Designing a minibinder against a DUF3102 domain-containing protein

The target is a DUF3102 domain-containing protein from Acetobacteraceae.

Target sequence: MSRRLKLDAPPPAVLIEGDARVQALQSARTEPQRPEDYVSEISRLWSRAQGAFLEIGRLLIRAKDKLPHGMYVAAVEAELPFSSRTAYQLREAARWTMAGPVPLERLPGSYSTIYLLSTLEQPIFEAAEKEGLIRPELKRAELIEWRRKRIRGADLMIEKRDRLERLRRERARIEEEIRQLESELKQGE

Starting binder: MSKFEKLFLEVAKNAKSIEELIEILSKIDYKKARKKLKKTDEGYILTLESSESGLQQFFLDKKIRLEQIMYGDKIYDIEFKDGKYKLTSISN

In silico complex, binder last:
Amino acid sequence: MSRRLKLDAPPPAVLIEGDARVQALQSARTEPQRPEDYVSEISRLWSRAQGAFLEIGRLLIRAKDKLPHGMYVAAVEAELPFSSRTAYQLREAARWTMAGPVPLERLPGSYSTIYLLSTLEQPIFEAAEKEGLIRPELKRAELIEWRRKRIRGADLMIEKRDRLERLRRERARIEEEIRQLESELKQGE
Amino acid sequence: MSKFEKLFLEVAKNAKSIEELIEILSKIDYKKARKKLKKTDEGYILTLESSESGLQQFFLDKKIRLEQIMYGDKIYDIEFKDGKYKLTSISN
Repeated sequence: MSRRLKLDAPPPAVLIEGDARVQALQSARTEPQRPEDYVSEISRLWSRAQGAFLEIGRLLIRAKDKLPHGMYVAAVEAELPFSSRTAYQLREAARWTMAGPVPLERLPGSYSTIYLLSTLEQPIFEAAEKEGLIRPELKRAELIEWRRKRIRGADLMIEKRDRLERLRRERARIEEEIRQLESELKQGE
Repeated sequence: MSKFEKLFLEVAKNAKSIEELIEILSKIDYKKARKKLKKTDEGYILTLESSESGLQQFFLDKKIRLEQIMYGDKIYDIEFKDGKYKLTSISN
């Protein structure tokens, strides 16, 4: 969909492949000149590369499903420029995006961050969504630190509960000793 | 690579079973860590999570050889050759 439909029509006869003018037009990609133009083009290429990783993951899922296991490992995974563990993460990230709990445009670009999101248990995932954590700018380090803070909070609550239980047991011991002494003093009356 | 990561690699090199590896890790800094073991077609994924160390994942093959560590904000790809582990890449 483009403004091309509204542009001045170039002379059709001069846009033949192999023609120097056609080759110049094909080579005349907008060369970045300002810093923001470099940032824009590099960012676009980065985003496409990240999207390609999810496509790789989807293809790995299909290959694993369609090929005998020994053949998938020996003929596909072993010949790839990344480890079987990276292949696993790519498959899991892709599988999770296909299940669709979050639209693709709202997801972080990195497949490893998406993989970590896929490992969240449902209540934790819902908390992450509510807090606005899940967004395209999410870095894997931010997700890890967020999880760490949640564990710290849960650990603190457990520590408080354990302390309360210890205090209750001590109170019960003290109360029993008081009752015993009161009984002993009453008998001596 | 942290001192912990170097120690873990040394310990994993000598573990003879996944159960032995879990026991050894339980005695180091992970006594209070939440531990989860997942068996996969490729081997094992051991997940440890604590407030002190955060999330750590260890990806092991069926022979209990370490292939990848996810620790902090980094992923360490590891190769076992000639009886030794070699770090092959670090990524975020």

All structures and effects on binding described here are computed predictions, not measurements.

The first round makes three replacements in the binder: Glu42→Lys, Gly54→Ser and Glu67→Asp. Glu42, in a loop, forms a salt bridge with the target's Arg91 and a backbone hydrogen bond to its Arg85, but lies near its like-charged Glu77. Gly54 grazes the target's Arg148, and the strand residue Glu67 pairs with Arg85. Should predicted affinity rise, fall or hold? It falls sharply, and no reliable complex emerges. Reversing one charge and shortening another side chain could cost both salt bridges, though the effects cannot be separated. The starting design remains the baseline, the best so far.

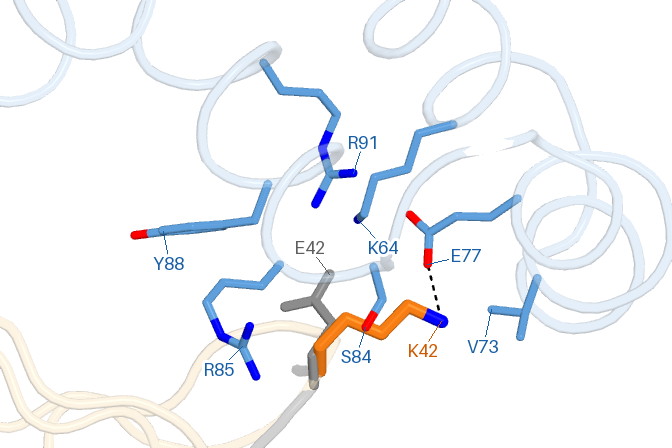
Glu42→Lys near the target's Glu77, Arg85 and Arg91, with the old side chain gray, the new one orange and target residues blue. Only one of the repeated predictions is pictured each time, with dashes for its possible hydrogen bonds; the text counts only contacts that most of the models share.

Do Asp73→Ser and Ile90→Val disrupt association? Both sit in binder loops. Asp73 touches the target's Ala141 and hydrogen-bonds through the backbone to its Arg140, while Ile90 has no lasting contact. No, predicted association is about the same, and neither is kept. Ser73 preserves the backbone bond, which needs no particular side chain, and Val90 stays clear of the target.

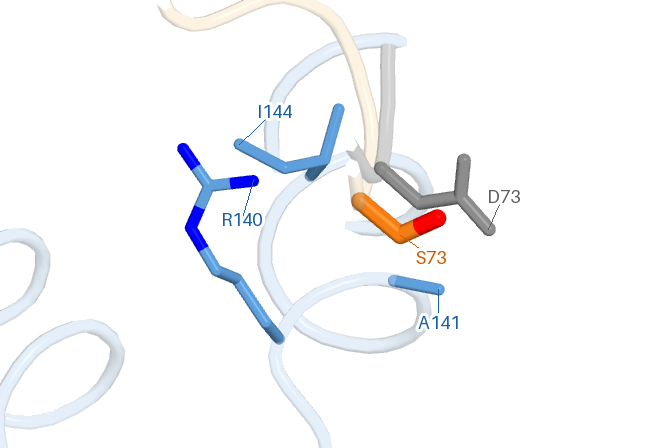
Asp73→Ser beside the target's Arg140, Ala141 and Ile144.

What does Glu49→Asn do to binding? This binder strand residue lies against the target's Arg147 and Ile151, forming a salt bridge with the arginine. It greatly weakens predicted binding, leaving the binder's placement uncertain, and is dropped. Asparagine is shorter and uncharged, so the lost charge pairing is a likely cause.

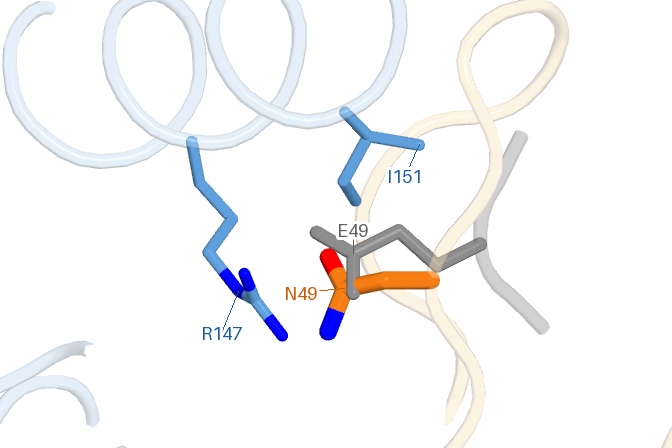
Glu49→Asn beside the target's Arg147 and Ile151.

Are Arg34→Lys, Leu60→Gln and Ile75→Pro an improvement or a liability? All lie in binder strands. Arg34 has no persistent contact, Leu60 makes a backbone hydrogen bond to the target's Arg85, and Ile75 rests on its Arg140. They are a serious predicted liability, with no dependable pose, and are discarded. Proline lacks a backbone amide hydrogen and may distort the strand, but the others could contribute too.

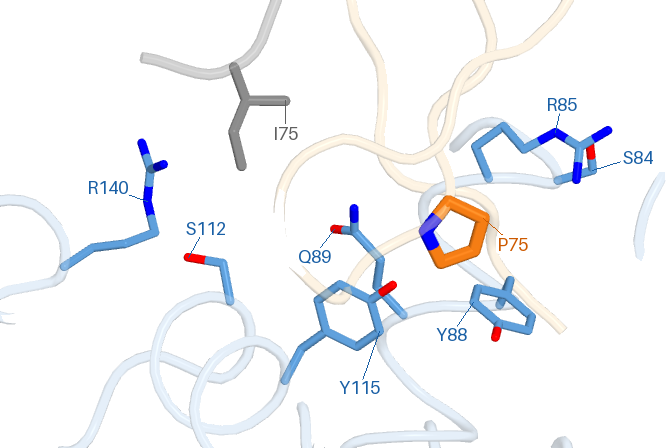
Ile75→Pro, overlaid on the baseline pose, with the target's Arg85, Tyr115 and Arg140.

Would Glu42→Gln change how the binder holds the target? Glu42 still pairs with the target's Arg91 while sitting near its Glu77. Yes, it is predicted to bind more weakly, without a trustworthy pose, so the baseline stands. Glutamine keeps the size but removes the charge, suggesting that attraction to Arg91 outweighs repulsion from Glu77.

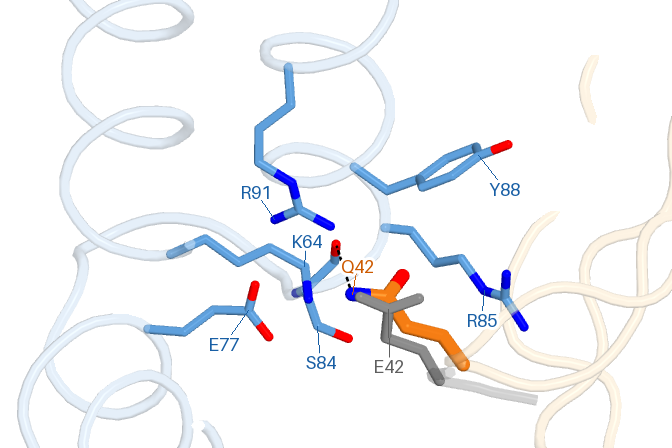
Glu42→Gln among the target's Glu77, Arg85, Tyr88 and Arg91.

Next come Ser51→Tyr and Ser91→Leu, both in binder loops. Ser51 touches the target's Ile151 and Arg152, hydrogen-bonds to its Asp155 and makes a backbone bond to its Arg148. Ser91 makes no regular contact. Does the pair enhance affinity, reduce it or leave it alone? It enhances predicted affinity and becomes the baseline. Tyr51 gives up Ile151 and Asp155 but keeps the backbone bond and lies against Arg148 and Arg152, whose long side chains plausibly suit an aromatic ring. Elsewhere, the binder's Phe59 gains contact with the target's Tyr115, its Gln68 with Thr86, and its Met70 with Gln89. Leu91 stays off the interface, though an indirect contribution is possible.

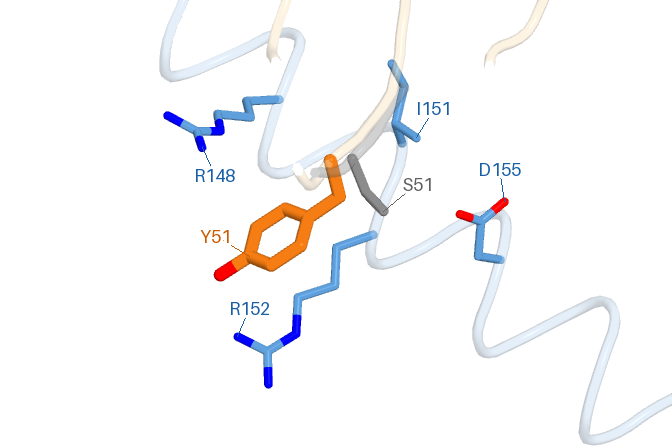
Ser51→Tyr beside the target's Arg148, Ile151, Arg152 and Asp155.

Is association disrupted by Gly43→Glu, Asp61→Gln and Glu67→Asp? The binder's Gly43 brushes the target's Arg85, Asp61 is a loop residue without a stable contact, and Glu67 forms a salt bridge with Arg85. Yes, predicted association suffers severely, no convincing complex forms, and the set is dropped. Aspartate may not reach Arg85, or the loop may need glycine's flexibility.

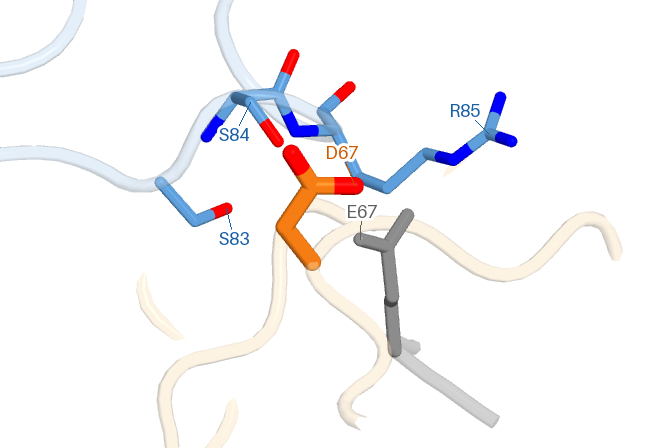
Glu67→Asp, overlaid on the baseline pose, near the target's Ser83, Ser84 and Arg85.

What happens with Tyr44→His and Phe59→Gln, both in binder strands? Tyr44 only skims the target's Arg85, whereas Phe59 nestles against its Arg85, Tyr88 and Tyr115. Predicted binding weakens greatly, the pose becomes uncertain, and neither is kept. A polar amide probably cannot replace a ring against these tyrosines, although His44 may share the blame.

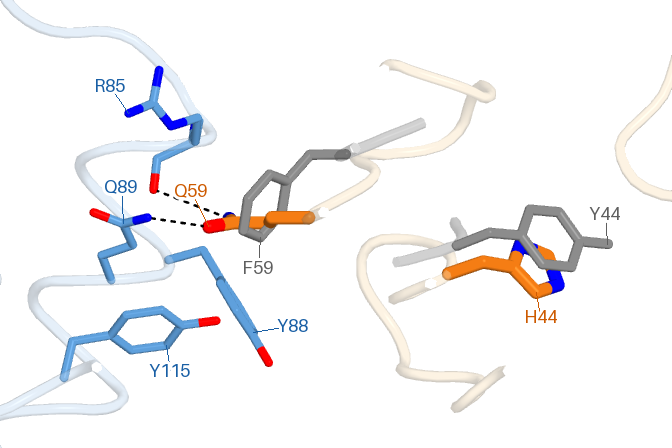
Phe59→Gln and Tyr44→His with the target's Arg85, Tyr88, Gln89 and Tyr115.

Do the loop replacements Ser50→Tyr, Ser53→Trp and Asp73→Gly help or hinder? The binder's Ser50 lightly touches the target's Arg148 and Ile151, Ser53 has no consistent contact, and Asp73 meets the target's Arg140 and Ala141. They badly hinder predicted binding, yield no reliable placement and are discarded. Two bulky rings might crowd their loop, and glycine might loosen the other, but the contacts single out no cause.

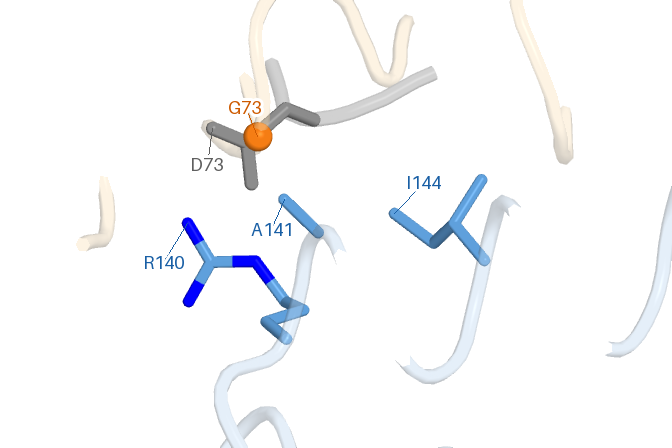
Asp73→Gly near the target's Arg140, Ala141 and Ile144.

Would Thr40→Asp, Glu42→Asp and Met70→Ser make the binder bind any differently? Thr40, in a loop, grazes the target's Arg85 and Tyr88, and Glu42 pairs with its Arg91. Met70, on a strand, lies against the target's Gln89, Tyr115 and Arg140. Yes, it is predicted to bind more strongly, and all three enter the baseline. Asp40 gains a salt bridge with Arg85, while Asp42 only brushes Arg85 and Arg91, and Ser70 only Arg140. Extra negative charge beside these arginines is a plausible benefit, but no replacement can be credited alone.

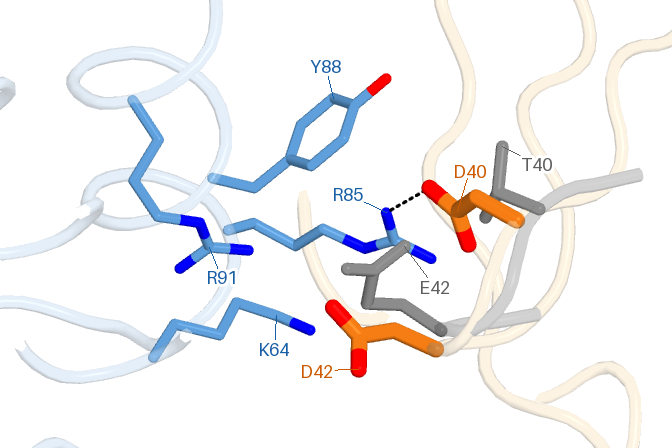
Glu42→Asp and Thr40→Asp with the target's Lys64, Arg85, Tyr88 and Arg91.

How would you class Ser50→Ala, Leu60→Asp and Glu67→Asp: affinity-enhancing, affinity-reducing or neutral? Ser50 makes glancing contact with the target's Arg148 and Ile151. Leu60 holds the target's Arg85 through the backbone, and Glu67 holds it by a salt bridge. In the prediction they are strongly affinity-reducing, with no credible pose, and are dropped. Every variant carrying Asp67 has fared badly, which hints that glutamate's reach matters, but it always comes with other replacements. Losing leucine could also unsettle the strand.

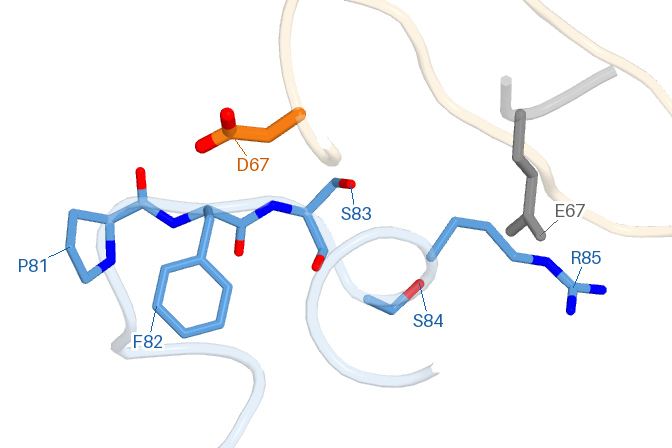
Glu67→Asp, overlaid on the baseline pose, beside the target's Phe82, Ser83 and Arg85.

Does Phe59→Leu disrupt association? The binder's ring now contacts the target's Arg85, Tyr88, Gln89 and Tyr115. Yes, predicted association is heavily disrupted and the pose is no longer dependable, so Phe59 stays. Leucine is also hydrophobic, so this result, together with the earlier glutamine, suggests that the site needs the size and flat face of a ring.

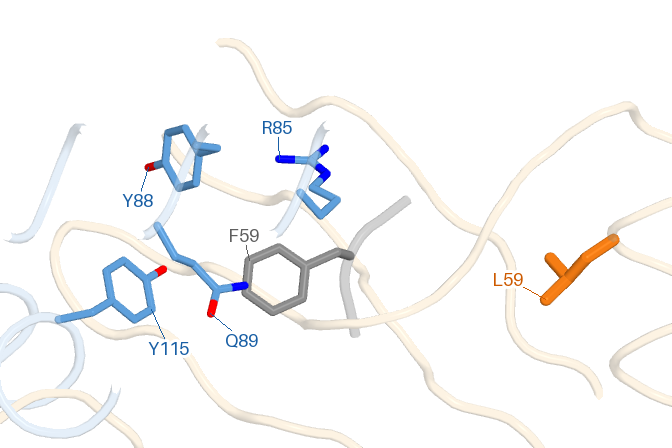
Phe59→Leu, overlaid on the baseline pose, among the target's Arg85, Tyr88, Gln89 and Tyr115.

What do Asp42→Glu, Glu49→Asp and Ser70→Arg do to binding? Asp42 skims the target's Arg85 and Arg91, Glu49 touches its Ile151 and pairs with its Arg147, and Ser70 grazes its Arg140. They weaken predicted binding and are not kept. Glu42 bridges to Arg91 and touches the target's Tyr88, but again approaches its Glu77. Asp49 keeps the glutamate's contacts. Arg70 hydrogen-bonds to the target's Gln89, Tyr111 and Ser112, yet brings a positive charge close to Arg140. The binder's Asp73 and Ile75 lose their packing against Ala141 and Arg140, respectively. Repulsion and lost packing may outweigh the gains, which include a salt bridge from the binder's Lys32 to the target's Glu159.

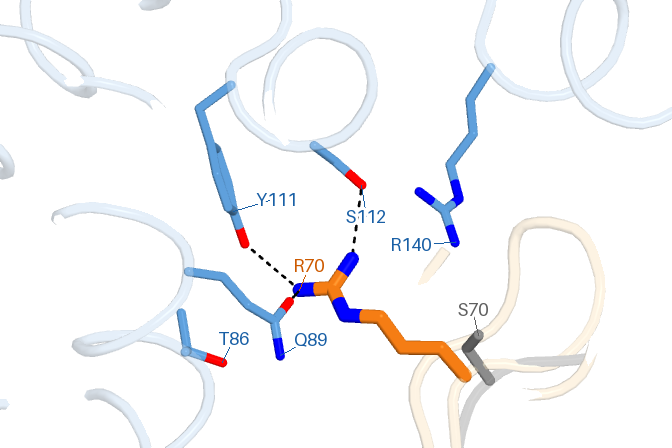
Ser70→Arg among the target's Gln89, Tyr111, Ser112 and Arg140.

Is Asp73→Ser, by itself, an improvement or a liability? In this baseline, Asp73 forms a salt bridge with the target's Arg140 and touches its Ala141. It improves predicted binding and is carried forward. Ser73 keeps the Ala141 contact and loses the salt bridge, so the contacts do not explain the gain. The same replacement was neutral alongside Ile90→Val in the starting design, so its effect may depend on the surrounding sequence.

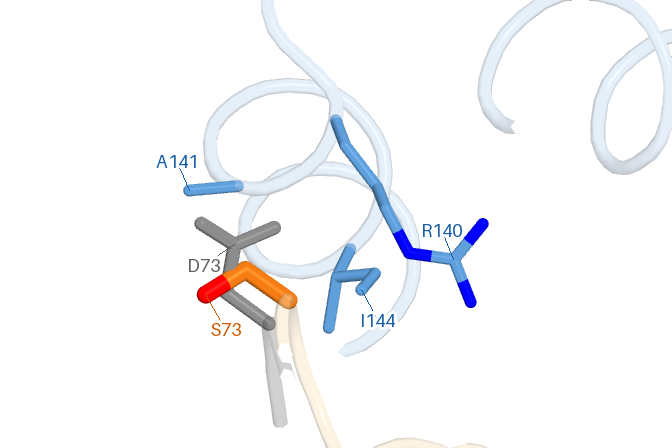
Asp73→Ser with the target's Arg140, Ala141 and Ile144.

Would Gln56→Phe leave binding any different? This binder strand residue has no sustained contact with the target. No, predicted binding is essentially unchanged, and the baseline stays. The binder's Asp40 picks up contact with the target's Tyr88, but Phe56 itself engages nothing, which probably explains the small effect.

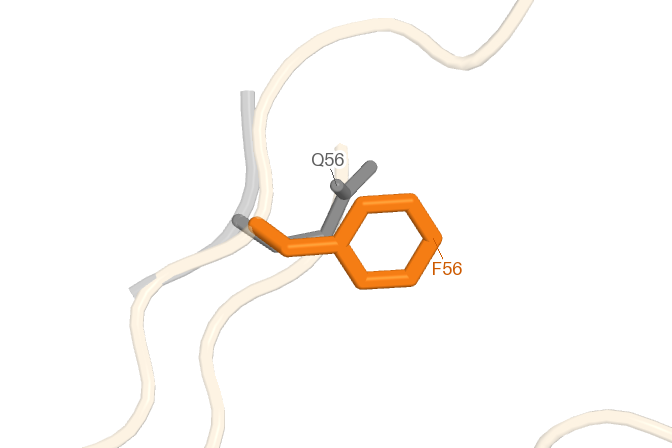
Gln56→Phe, with no target residue close enough to be drawn.

The best design overall carries Thr40→Asp, Glu42→Asp, Ser51→Tyr, Met70→Ser, Asp73→Ser and Ser91→Leu. It is predicted to bind far better than the starting design, with a confidently modelled interface.

Final binder: MSKFEKLFLEVAKNAKSIEELIEILSKIDYKKARKKLKKDDDGYILTLESYESGLQQFFLDKKIRLEQISYGSKIYDIEFKDGKYKLTSILN

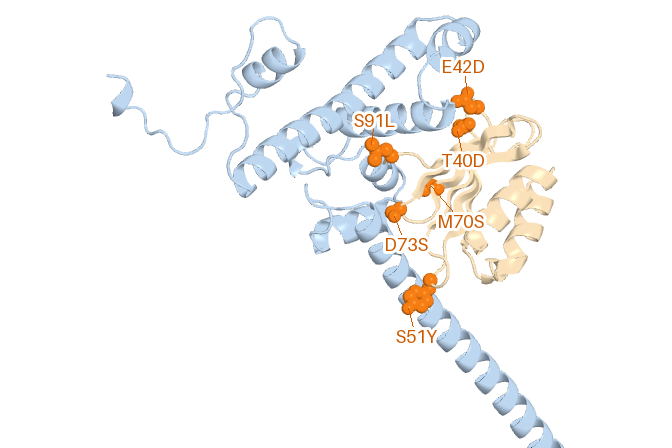
The whole final complex, with the target pale blue, the binder pale orange and side chains that differ from the start shown as orange spheres.

The predictions favor acidic side chains facing this target's many basic ones. In the final model, the binder's Asp40, Asp41 and Asp42 pair with the target's Arg85, Lys64 and Arg91, respectively, while its Glu67 also holds Arg85 and its Glu49 holds Arg147. Single replacements support the need for charge at binder positions 42 and 49, and for phenylalanine at 59, against the target's Arg85, Tyr88, Gln89 and Tyr115.

Around these, the favored binder has Tyr51 against the target's Arg148 and Arg152, and small serines at 70 and 73 near its Arg140 and Ala141, though only Ser73 is tested alone. Hydrophobic Ile45, Leu55 and Ile75 cover the target's Tyr88, its Leu116 and Ile144, and its Arg140, respectively. The predictions argue against neutralizing the acids at 42 and 49 or removing the ring at 59. On evidence from combined replacements only, they also discourage shortening Glu67, making Leu60 polar, putting proline in a strand and placing positive charge beside the target's arginines.